# Antibody variants against a bacterial SnoaL-like domain

A tyrosine in a helical segment of the target, a bacterial SnoaL-like domain-containing protein, offers an antibody both an aromatic face and a hydroxyl group. The site around it mixes phenylalanines, acidic loop residues and a lysine. All structures and outcomes described here are computed, and none has been tested experimentally.

Target sequence: MSKLIIQKFITAANSYDTQTVLDLFATDAVIDDVSVGENFEGLAGIKKYITTFFFGYHTKTELLSLEHTETGKILAKVDFTGDFGHETGGLEFRFNEAGLITIINAFLD

Starting antibody Fv: VH: QVQLVQSGAEVKKPGSSVKVSCKASGYSSKGMTISWVRQAPGQGLEYLGIIEIYYGKTNYNEKFKGRVTITADKSTSTAYMELSSLRSEDTAVYYCARSYMLEGRFIFSFFVWGQGTMVTVSS VL: DVVMTQSPLSLPVTLGQPASISCRSSQSLVDDDGDTLLYWFQQRPGQSPRRLIYKASNRSSGVPDRFSGSGSGTDFTLKISRVEAEDVGVYYCMQGISSTPTFGQGTKLEIK

Modelled complex:
């Protein structure tokens, strides 16, 4: 179930489909990206994050692996390619009972 | 963890130039910016300018217009600050600090700082 | 330029007691999205600055919860609920609203 939602997130992000991406999030969800040093909160914050760092840099994301962590989070190891060149990193997801994304912790290797 | 590592201390004569480097290690990011901030001995903090590493977009404090040039090498995640026509009042510790660009705007969050580079200007 | 004015400039505090630092800006720091672009930094003796607070009230990662920021518009406060020996240093506020960020003069916190 969560694997399919993560794959849908990646597919929608790679298609630059703002609304499909936003529909996967709880309304109070948070993206925490350590490389920018702050949280992006709620659907407005998430939209700013996605449009800037994924769409604005023409990012294409490849899923490398998925694993559960001991904290109950799901770690997606990913390969990013975009205007910045090529980076690897992770997206660590947490979900609510309805299967909506509540937290993403984003980082680069 | 993200770190900023700066080049070593410099002693310069008035009228010369200095070029300080700042390398981001540990992580590289989309929209990464490097700012330069200086601190004269016993004084406060003063912003010099900023660069976005991948596209090379810059902004400068007007006080230093014409004397400060900020460049980057995206392949090494390194920013450079060059200050020309040095004077004794340019004696300071020069810090780099990291932020990001959001929707084409500089965000001056300064969430990581380099160790500082002492530049001494004396005859 | 946006002028940032701190008070006090010197703050002797007894260990274990609270401390409060005021920062005032010459204009509103609220941007078009409703974010308040006010930041607090700590500079321990001999060290680089470290960000404590971003956007007026959000603690940076790794900052103890005894630090808090508050305020709106032009009037801001950094509070330390119980001062520890490691809190000695100079504290700076900064605005990020203009194209040229500017800092307050600094507040030197000392244990008396």
């Amino acid at each position: 179930m969560s694997k399919l939602i993560i794959q849908k997130f990646i597919t929608a992000a790679n298609s630059y489909d703002t609304q499909t991406v936003l529909d996967l999030f709880a309304t109070d969800a948070v993206i925490d990206d350590v490389s920018v040093g702050e949280n992006f909160e709620g659907l407005a914050g998430i939209k700013k994050y996605i449009t800037t760092f994924f769409f604005g840099y023409h990012t294409k994301t490849e899923l490398l692996s998925l694993e559960h962590t001991e904290t109950g989070k799901i770690l997606a190891k990913v390969d990013f390619t975009g205007d910045f060149g090529h980076e690897t990193g992770g997206l660590e997801f947490r979900f609510n009972e309805a299967g909506l994304i509540t937290i993403i912790n984003a980082f680069l290797d | 963890q993200v770190q900023l590592v700066q080049s070593g201390a410099e002693v310069k004569k008035p009228g010369s130039s200095v070029k300080v480097s700042c390398k981001a290690s540990g992580y590289s990011s989309k929209g990464m910016t490097i700012s330069w901030v200086r601190q004269a001995p016993g004084q406060g903090l003063e912003y010099l300018g900023i660069i976005e590493i991948y596209y090379g977009k810059t902004n400068y404090n007007e006080k230093f217009k014409g004397r400060v040039t900020i460049t980057a090498d995206k392949s090494t995640s390194t920013a450079y600050m060059e200050l020309s026509s040095l004077r004794s009042e340019d004696t300071a510790v020069y810090y780099c600090a990291r932020s990001y660009m959001l929707e084409g705007r500089f965000i001056f969050s300064f969430f990581v700082w380099g160790q500082g580079t002492m530049v001494t200007v004396s005859s | 330029d946006v002028v940032m004015t701190q008070s006090p400039l010197s703050l002797p505090v007894t260990l274990g007691q609270p401390a409060s630092i005021s920062c005032r800006s010459s204009q509103s720091l609220v941007d078009d999205d409703g974010d308040t672009l006010l930041y607090w930094f700590q500079q321990r003796p001999g060290q680089s600055p470290r960000r404590l607070i971003y956007k007026a009230s959000n603690r940076s990662s790794g900052v103890p919860d005894r630090f808090s920021g508050s305020g709106s518009g032009t009037d801001f406060t950094l509070k330390i609920s119980r001062v520890e020996a490691e809190d000695v240093g100079v504290y700076y506020c900064m605005q990020g609203i203009s194209s040229t960020p500017t800092f307050g003069q600094g507040t030197k916190l000392e244990i008396k």

HC and LC denote the antibody's heavy and light chains, each numbered sequentially. In the starting model, CDR-H1 and CDR-H2 meet that tyrosine, target Y57, along with target D83, F84 and E87. CDR-H3 lies across the target loop from S35 to F40 and the helix carrying target K48, T52 and F53. The light chain forms salt bridges with target E38 and K48. Each design is made from, and compared with, the best so far, called the parent sequence.

## Design 1

Predicted affinity for the HC G31Y + HC E52D + LC D33I + LC Y54F variant falls sharply. In the parent sequence, the HC G31 backbone hydrogen-bonds to target Y57, which HC E52 grazes. LC D33 forms a salt bridge with target K48, and LC Y54 rests on target E38. The variant cannot be placed reliably, so crowding by the new tyrosine and loss of the charge pair are only possible causes. The edits are dropped.

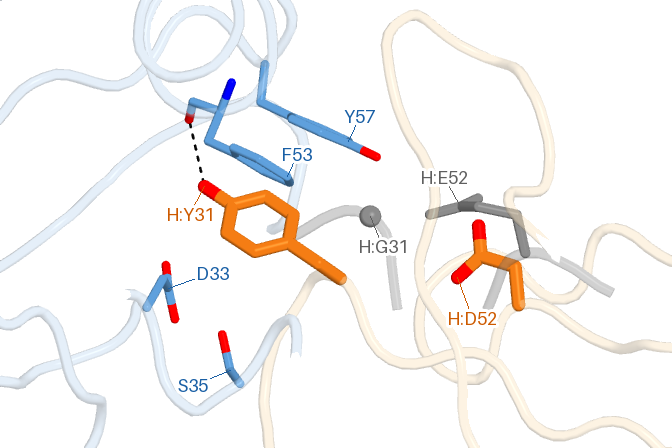
HC G31Y and HC E52D near target S35, F53 and Y57, with old side chains in gray, new ones in orange and target residues in blue. The close-ups each come from a single predicted structure, whose polar contacts are dashed; the text follows the consensus of the predictions, so the two can differ.

## Design 2

HC K30P + HC Y55K + HC E103G + HC F111H is predicted to bind more weakly than the parent sequence. HC K30 lies against target F53, Y57, F80 and F84, whereas proline reaches only Y57 and F84. HC K55 gives up target D83 and bonds to the target G56 backbone. HC G103 retains a backbone bond to target T52, and HC H111 adds hydrogen bonds to the target S35 and V36 backbone. Poorer filling of the aromatic cluster may contribute, but no edit is isolated, and none is kept.

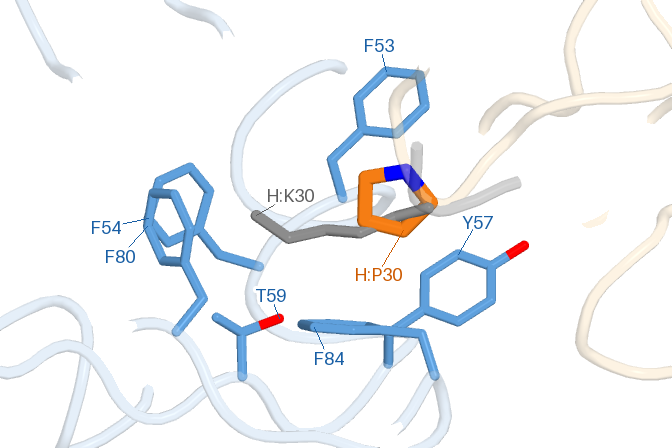
HC K30P among target F53, Y57, F80 and F84.

## Design 3

HC Y27L + HC Y100R + HC S109N + LC D35E is modelled as a probably worse binder. HC Y100 in CDR-H3 packs against target V36, E38, F40 and F53 and hydrogen-bonds to E38. Arginine engages target S35 instead, plausibly leaving a largely hydrophobic patch uncovered. HC L27 loses most of the tyrosine's packing on target L108 and D109, LC E35 loses a faint contact with target K48, and HC N109 gains a bond to the target V36 backbone. The parent sequence stands.

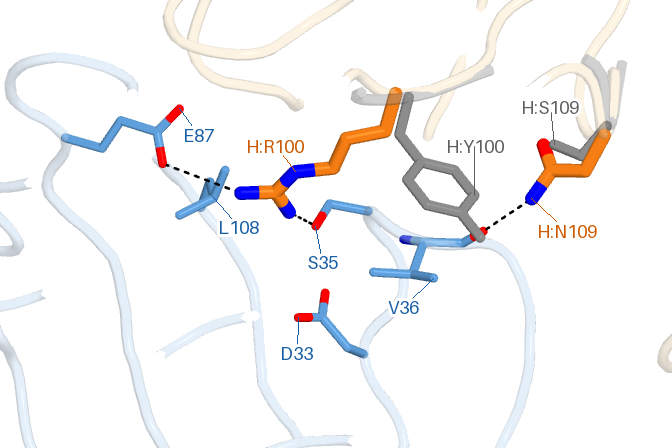
HC Y100R and HC S109N near target S35 and V36, with the old binder laid onto the new pose.

## Design 4

Predicted affinity for the HC Y54N + HC R98Q + HC L102F + HC F111H variant stays about the same. The pose shifts, and HC position 54 moves from target F84 to Y57 while HC S29 picks up F84. HC Q98 loses the bond to the target S35 backbone, although HC H111 supplies one, possibly in compensation. HC F102 keeps target K48 but not the leucine's packing on target F40, T52 and F53. Nothing is carried forward.

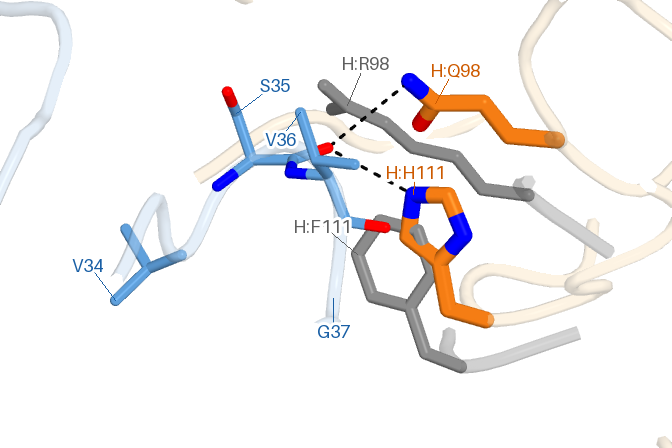
HC F111H and HC R98Q beside target V34, S35, V36 and G37.

## Design 5

Against the parent sequence, HC Y27F + HC S28V + HC E52K + HC S109K gives far weaker predicted binding. Valine cannot reproduce the HC S28 hydroxyl's bond to target E87, and phenylalanine removes a hydroxyl near target L108 and D109. The lysines put long, positive side chains where HC E52 and HC S109 only brush target Y57 and V36. With no dependable pose, the cause remains unresolved, and the set is discarded.

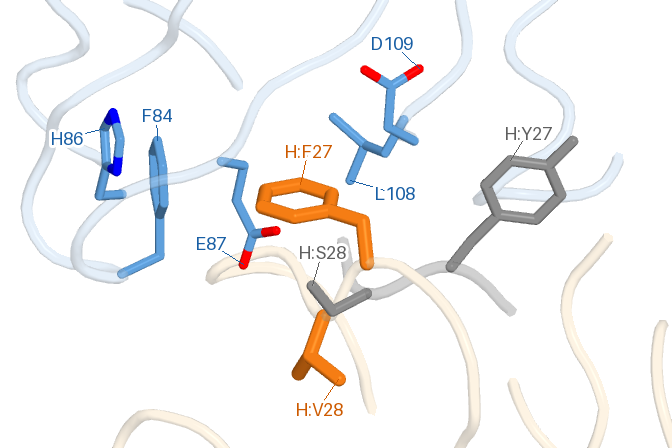
HC Y27F and HC S28V near target E87, L108 and D109, with the variant laid onto the earlier design's pose.

## Design 6

HC S28D + HC Y54T + LC Y54V + LC K55N is probably neutral for predicted binding. HC D28 loses the hydrogen bond to target E87, and HC T54 packs against target Y57 and D83 in place of F84. The light-chain edits give up a salt bridge and most of their packing at target E38. However, LC R51 now pairs with E38, HC E52 settles against target Y57, and framework HC K74 bonds to the target D83 backbone. These gains may offset the losses. The parent sequence is retained.

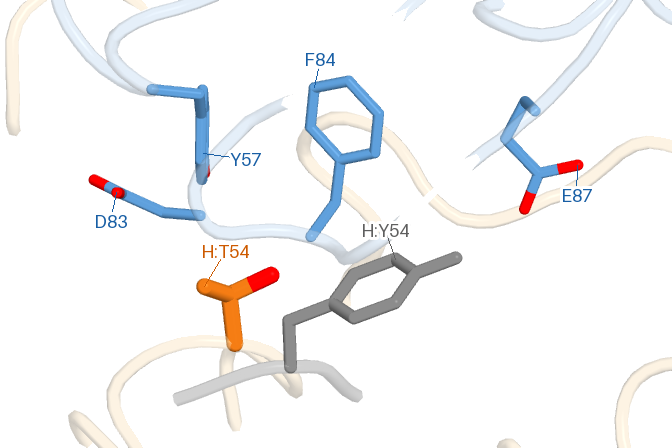
HC Y54T beside target Y57, D83 and F84.

## Design 7

Predicted affinity for the HC G26K + HC S29L + HC R98S + LC K55T variant drops steeply. The edits remove the arginine that bonds to the target S35 backbone and the lysine that pairs with target E38. They also enlarge small CDR-H1 residues that skim target S35, L108 and D109. Designs 4 and 6 tolerate other replacements of that arginine and lysine separately, so either the combined loss or the added bulk may matter. The pose is too uncertain to tell, and the edits are dropped.

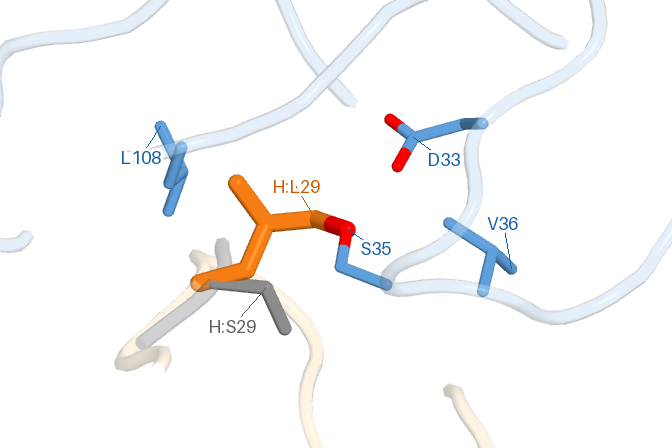
HC S29L near target S35, V36 and L108.

## Design 8

HC Y55R + HC Y100F + HC F111H is roughly equivalent to the parent sequence in predicted binding. HC F100 preserves the packing on target V36, E38, F40 and F53 without the hydrogen bond to E38, suggesting that the ring matters more than its hydroxyl. HC R55 leaves target Y57 and D83 and finds no stable partner, while HC Y54 takes up packing on D83. HC H111 again bonds to the target loop backbone. The design is not adopted.

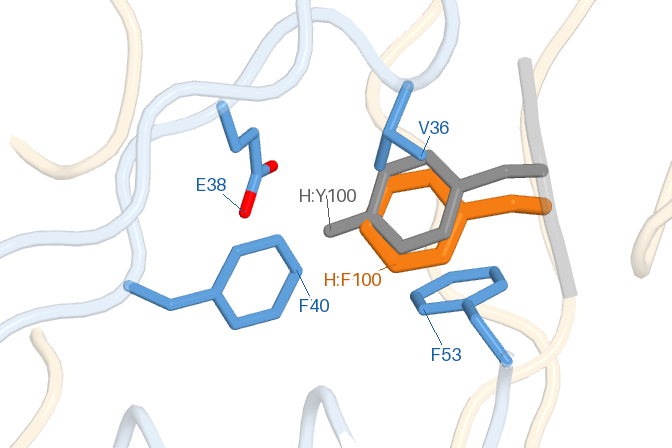
HC Y100F against target V36, E38, F40 and F53.

## Design 9

HC K30R is modelled as a probably better binder. The lysine in CDR-H1 only packs among the target's aromatic rings. Arginine still lies against target Y57 and F84, and it adds hydrogen bonds to target T59 and the F53 backbone and a salt bridge with target E87. Its flat, charged guanidinium group seems well suited to a pocket that combines rings with oxygen acceptors. Nearby, HC Y54 gains packing on target D83. This design becomes the parent sequence.

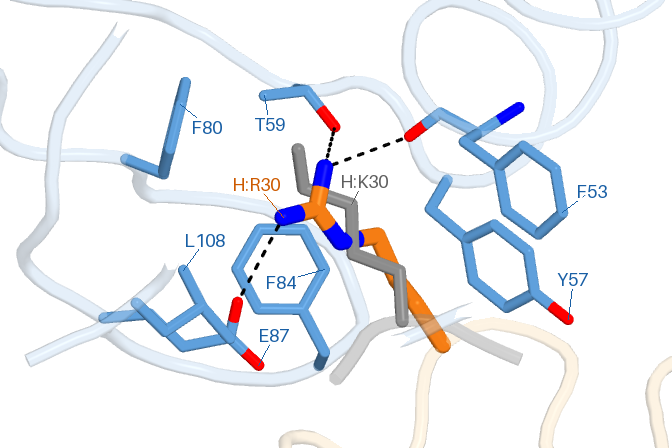
HC K30R among target F53, Y57, T59, F84 and E87.

## Design 10

Predicted affinity for the HC E103D variant is essentially unchanged. Both CDR-H3 residues bond to target T52 through their backbone. The shorter aspartate loses packing on target K48 but adds a hydrogen bond to T52, apparently an even trade. HC E103 stays.

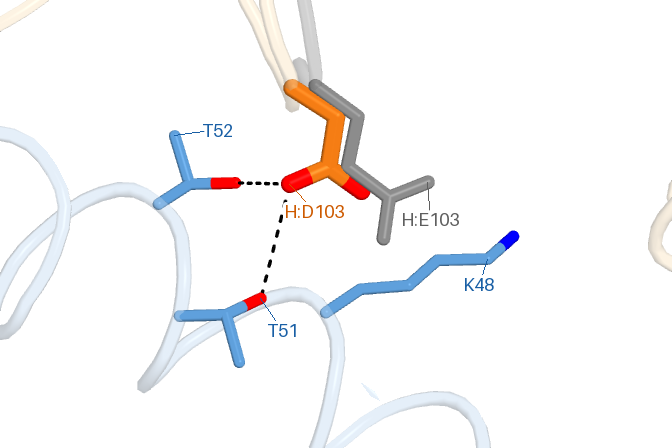
HC E103D beside target K48, T51 and T52.

## Design 11

HC F111H alone is predicted to bind more weakly than the parent sequence. Phenylalanine covers target S35, V36 and G37. Histidine keeps the packing on V36 and G37 and hydrogen-bonds to the backbone of S35 and V36. Those bonds may not repay the cost of removing water from a smaller, more polar ring, a penalty that other edits could mask in designs 4 and 8. HC F111 is retained.

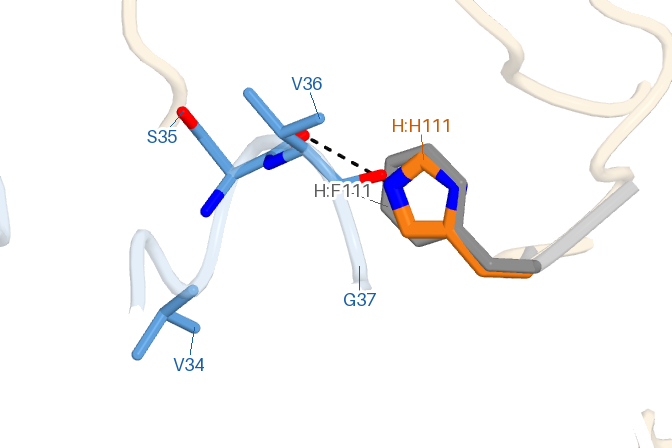
HC F111H against target S35, V36 and G37.

## Design 12

HC R98Q + HC Y100A + LC D33L is, by prediction, probably a worse binder. HC Q98 loses the bond to the target S35 backbone, and LC L33 cannot form the salt bridge with target K48. HC A100 only grazes target V36, leaving the rest of the tyrosine's patch. The result fits a need for a ring there, although the polar losses may also contribute. The edits are set aside.

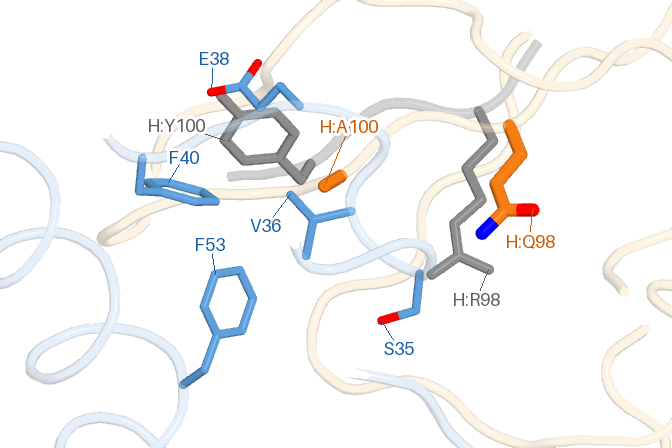
HC Y100A and HC R98Q near target S35, V36, E38, F40 and F53.

## Design 13

Predicted affinity for the HC Y27H + HC R30Y + HC Y100G variant goes down markedly. In the parent sequence, HC Y27 rests on target V34 and S35, HC R30 pairs with target E87, and HC Y100 covers the patch around target V36. No trustworthy pose emerges for the variant. Losing both the arginine's charge and the CDR-H3 ring is a plausible explanation. The parent sequence stands.

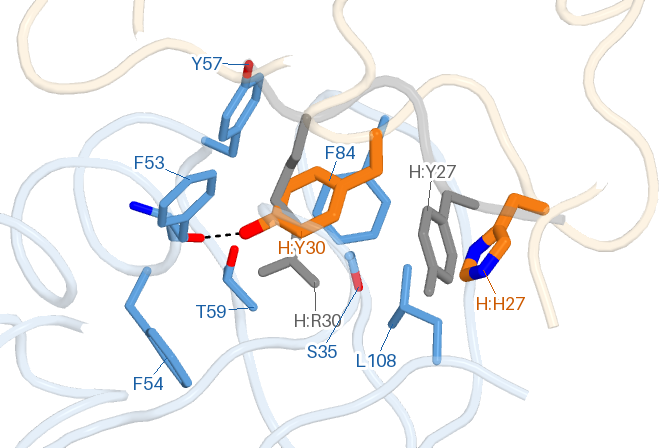
HC R30Y and HC Y27H near target S35, F53, Y57 and F84.

## Design 14

Against the parent sequence, HC Y54V + HC Y55R + LC S99L gives far stronger predicted binding. In CDR-H2, HC V54 loses a bond to the target D83 backbone but packs against target Y57 as well as D83 and F84. HC R55 replaces the tyrosine's hydrogen bond to D83 with a salt bridge and adds bonds to target Y57 and the G56 backbone. LC position 99 has no lasting target contact before or after.

Elsewhere, HC S28, E52 and K74 gain contacts with target S35, Y57 and D83, respectively. HC R30 loses its bond to the target F53 backbone, and LC D33 its packing on target K48. Since HC R55 finds no partner in design 8, the smaller neighbouring valine may help the loop seat, but no edit can be credited alone. All three enter the parent sequence.

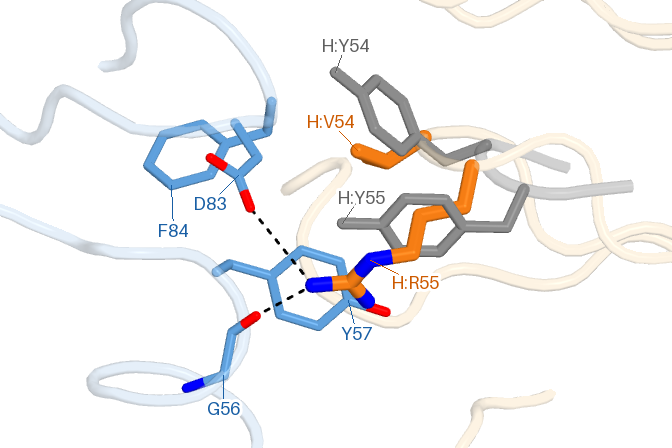
HC Y55R and HC Y54V beside target G56, Y57, D83 and F84.

## Design 15

HC V54P is modelled as a probably poorer binder. Proline keeps target Y57 and F84 but loses D83. CDR-H1 also changes: HC R30 loses its packing on target Y57 and its salt bridge with target E87, and HC Y27 leaves target V34, although HC S29 gains a bond to E87. Proline's constrained backbone may disturb the seating of both loops. HC V54 stays.

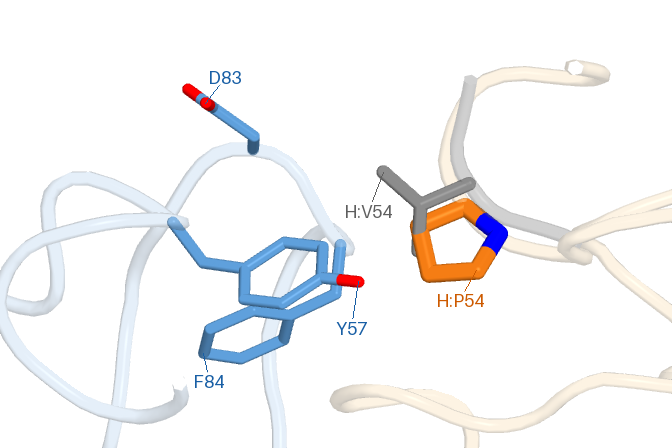
HC V54P against target Y57, D83 and F84.

## Design 16

Predicted affinity for the HC E52W variant falls sharply. In the parent sequence, this CDR-H2 glutamate both packs against and hydrogen-bonds to target Y57, whereas tryptophan only packs. Its bulk appears to displace its neighbours, as HC V54 leaves Y57, HC R30 loses its salt bridge with target E87, and HC S28 loses its bond to target S35. New light-chain contacts with target K48 and N39 evidently do not compensate, and the edit is dropped.

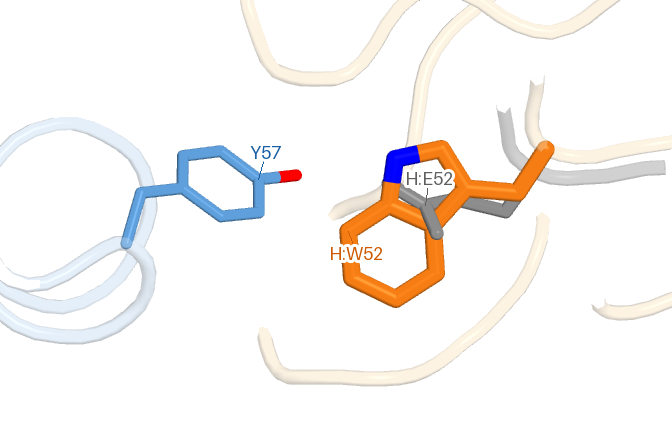
HC E52W beside target Y57.

## Design 17

HC Y27S + HC R55Y + HC S99G + HC Y100F is predicted to bind more strongly than the parent sequence. The restored HC Y55 keeps the bond to the target G56 backbone and the packing on target Y57, loses the hydrogen bond to Y57, and exchanges the target D83 salt bridge for packing and a hydrogen bond. HC S27 retains target S35 but not V34. HC F100 retains target V36 and E38, without the F40 contact or the bond to E38. HC G99, like the serine, makes no consistent contact. The contacts do not clearly explain the gain. All four edits are carried forward.

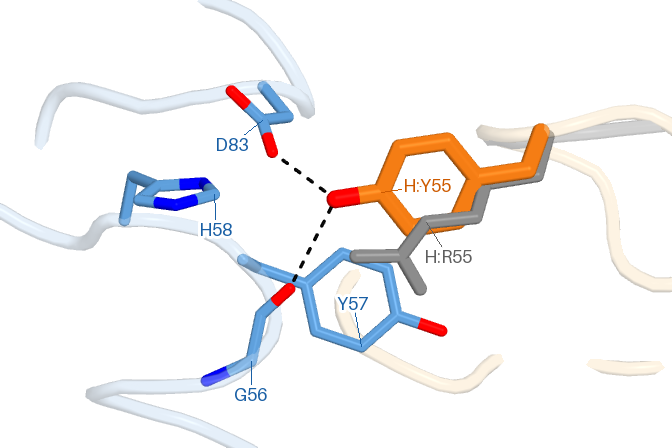
HC R55Y beside target G56, Y57, H58 and D83.

## The final design

Design 17 is the best overall, with a confidently modelled interface and far better predicted binding than the start. Its net edits are HC Y27S + HC K30R + HC Y54V + HC S99G + HC Y100F + LC S99L.

Final sequence: VH: QVQLVQSGAEVKKPGSSVKVSCKASGSSSRGMTISWVRQAPGQGLEYLGIIEIVYGKTNYNEKFKGRVTITADKSTSTAYMELSSLRSEDTAVYYCARGFMLEGRFIFSFFVWGQGTMVTVSS VL: DVVMTQSPLSLPVTLGQPASISCRSSQSLVDDDGDTLLYWFQQRPGQSPRRLIYKASNRSSGVPDRFSGSGSGTDFTLKISRVEAEDVGVYYCMQGISLTPTFGQGTKLEIK

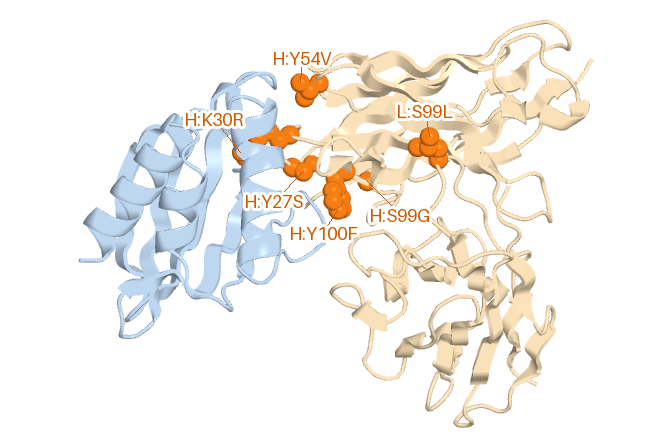
The whole final complex, with the target in pale blue, the binder in pale orange and side chains that differ from the start as orange spheres.

## What the target wants from a binder

Around target Y57, D83, F84 and E87, the predictions favor close packing joined to polar contacts. Single edits support arginine over lysine at HC 30, where it lies among rings and reaches target E87, glutamate over tryptophan at HC 52, and valine over proline at HC 54. At HC 55, either tyrosine or arginine can span target G56, Y57 and D83.

Along the target loop from S35 to F40, the predictions favor aromatic cover: phenylalanine at HC 111 and, on the evidence of combined edits, phenylalanine or tyrosine at HC 100. The final model also keeps HC G31 against target Y57, HC R98 on the target S35 backbone, HC L102 and E103 on the helix at target T52, and salt bridges from LC D33 to target K48 and LC K55 to target E38. None of these is shown to be essential on its own.

The predictions disfavor a bulky ring at HC 52, proline at HC 54 and histidine at HC 111, despite the hydrogen bonds histidine adds. Less directly, they argue against removing the long, positive side chain at HC 30 or the ring at HC 100.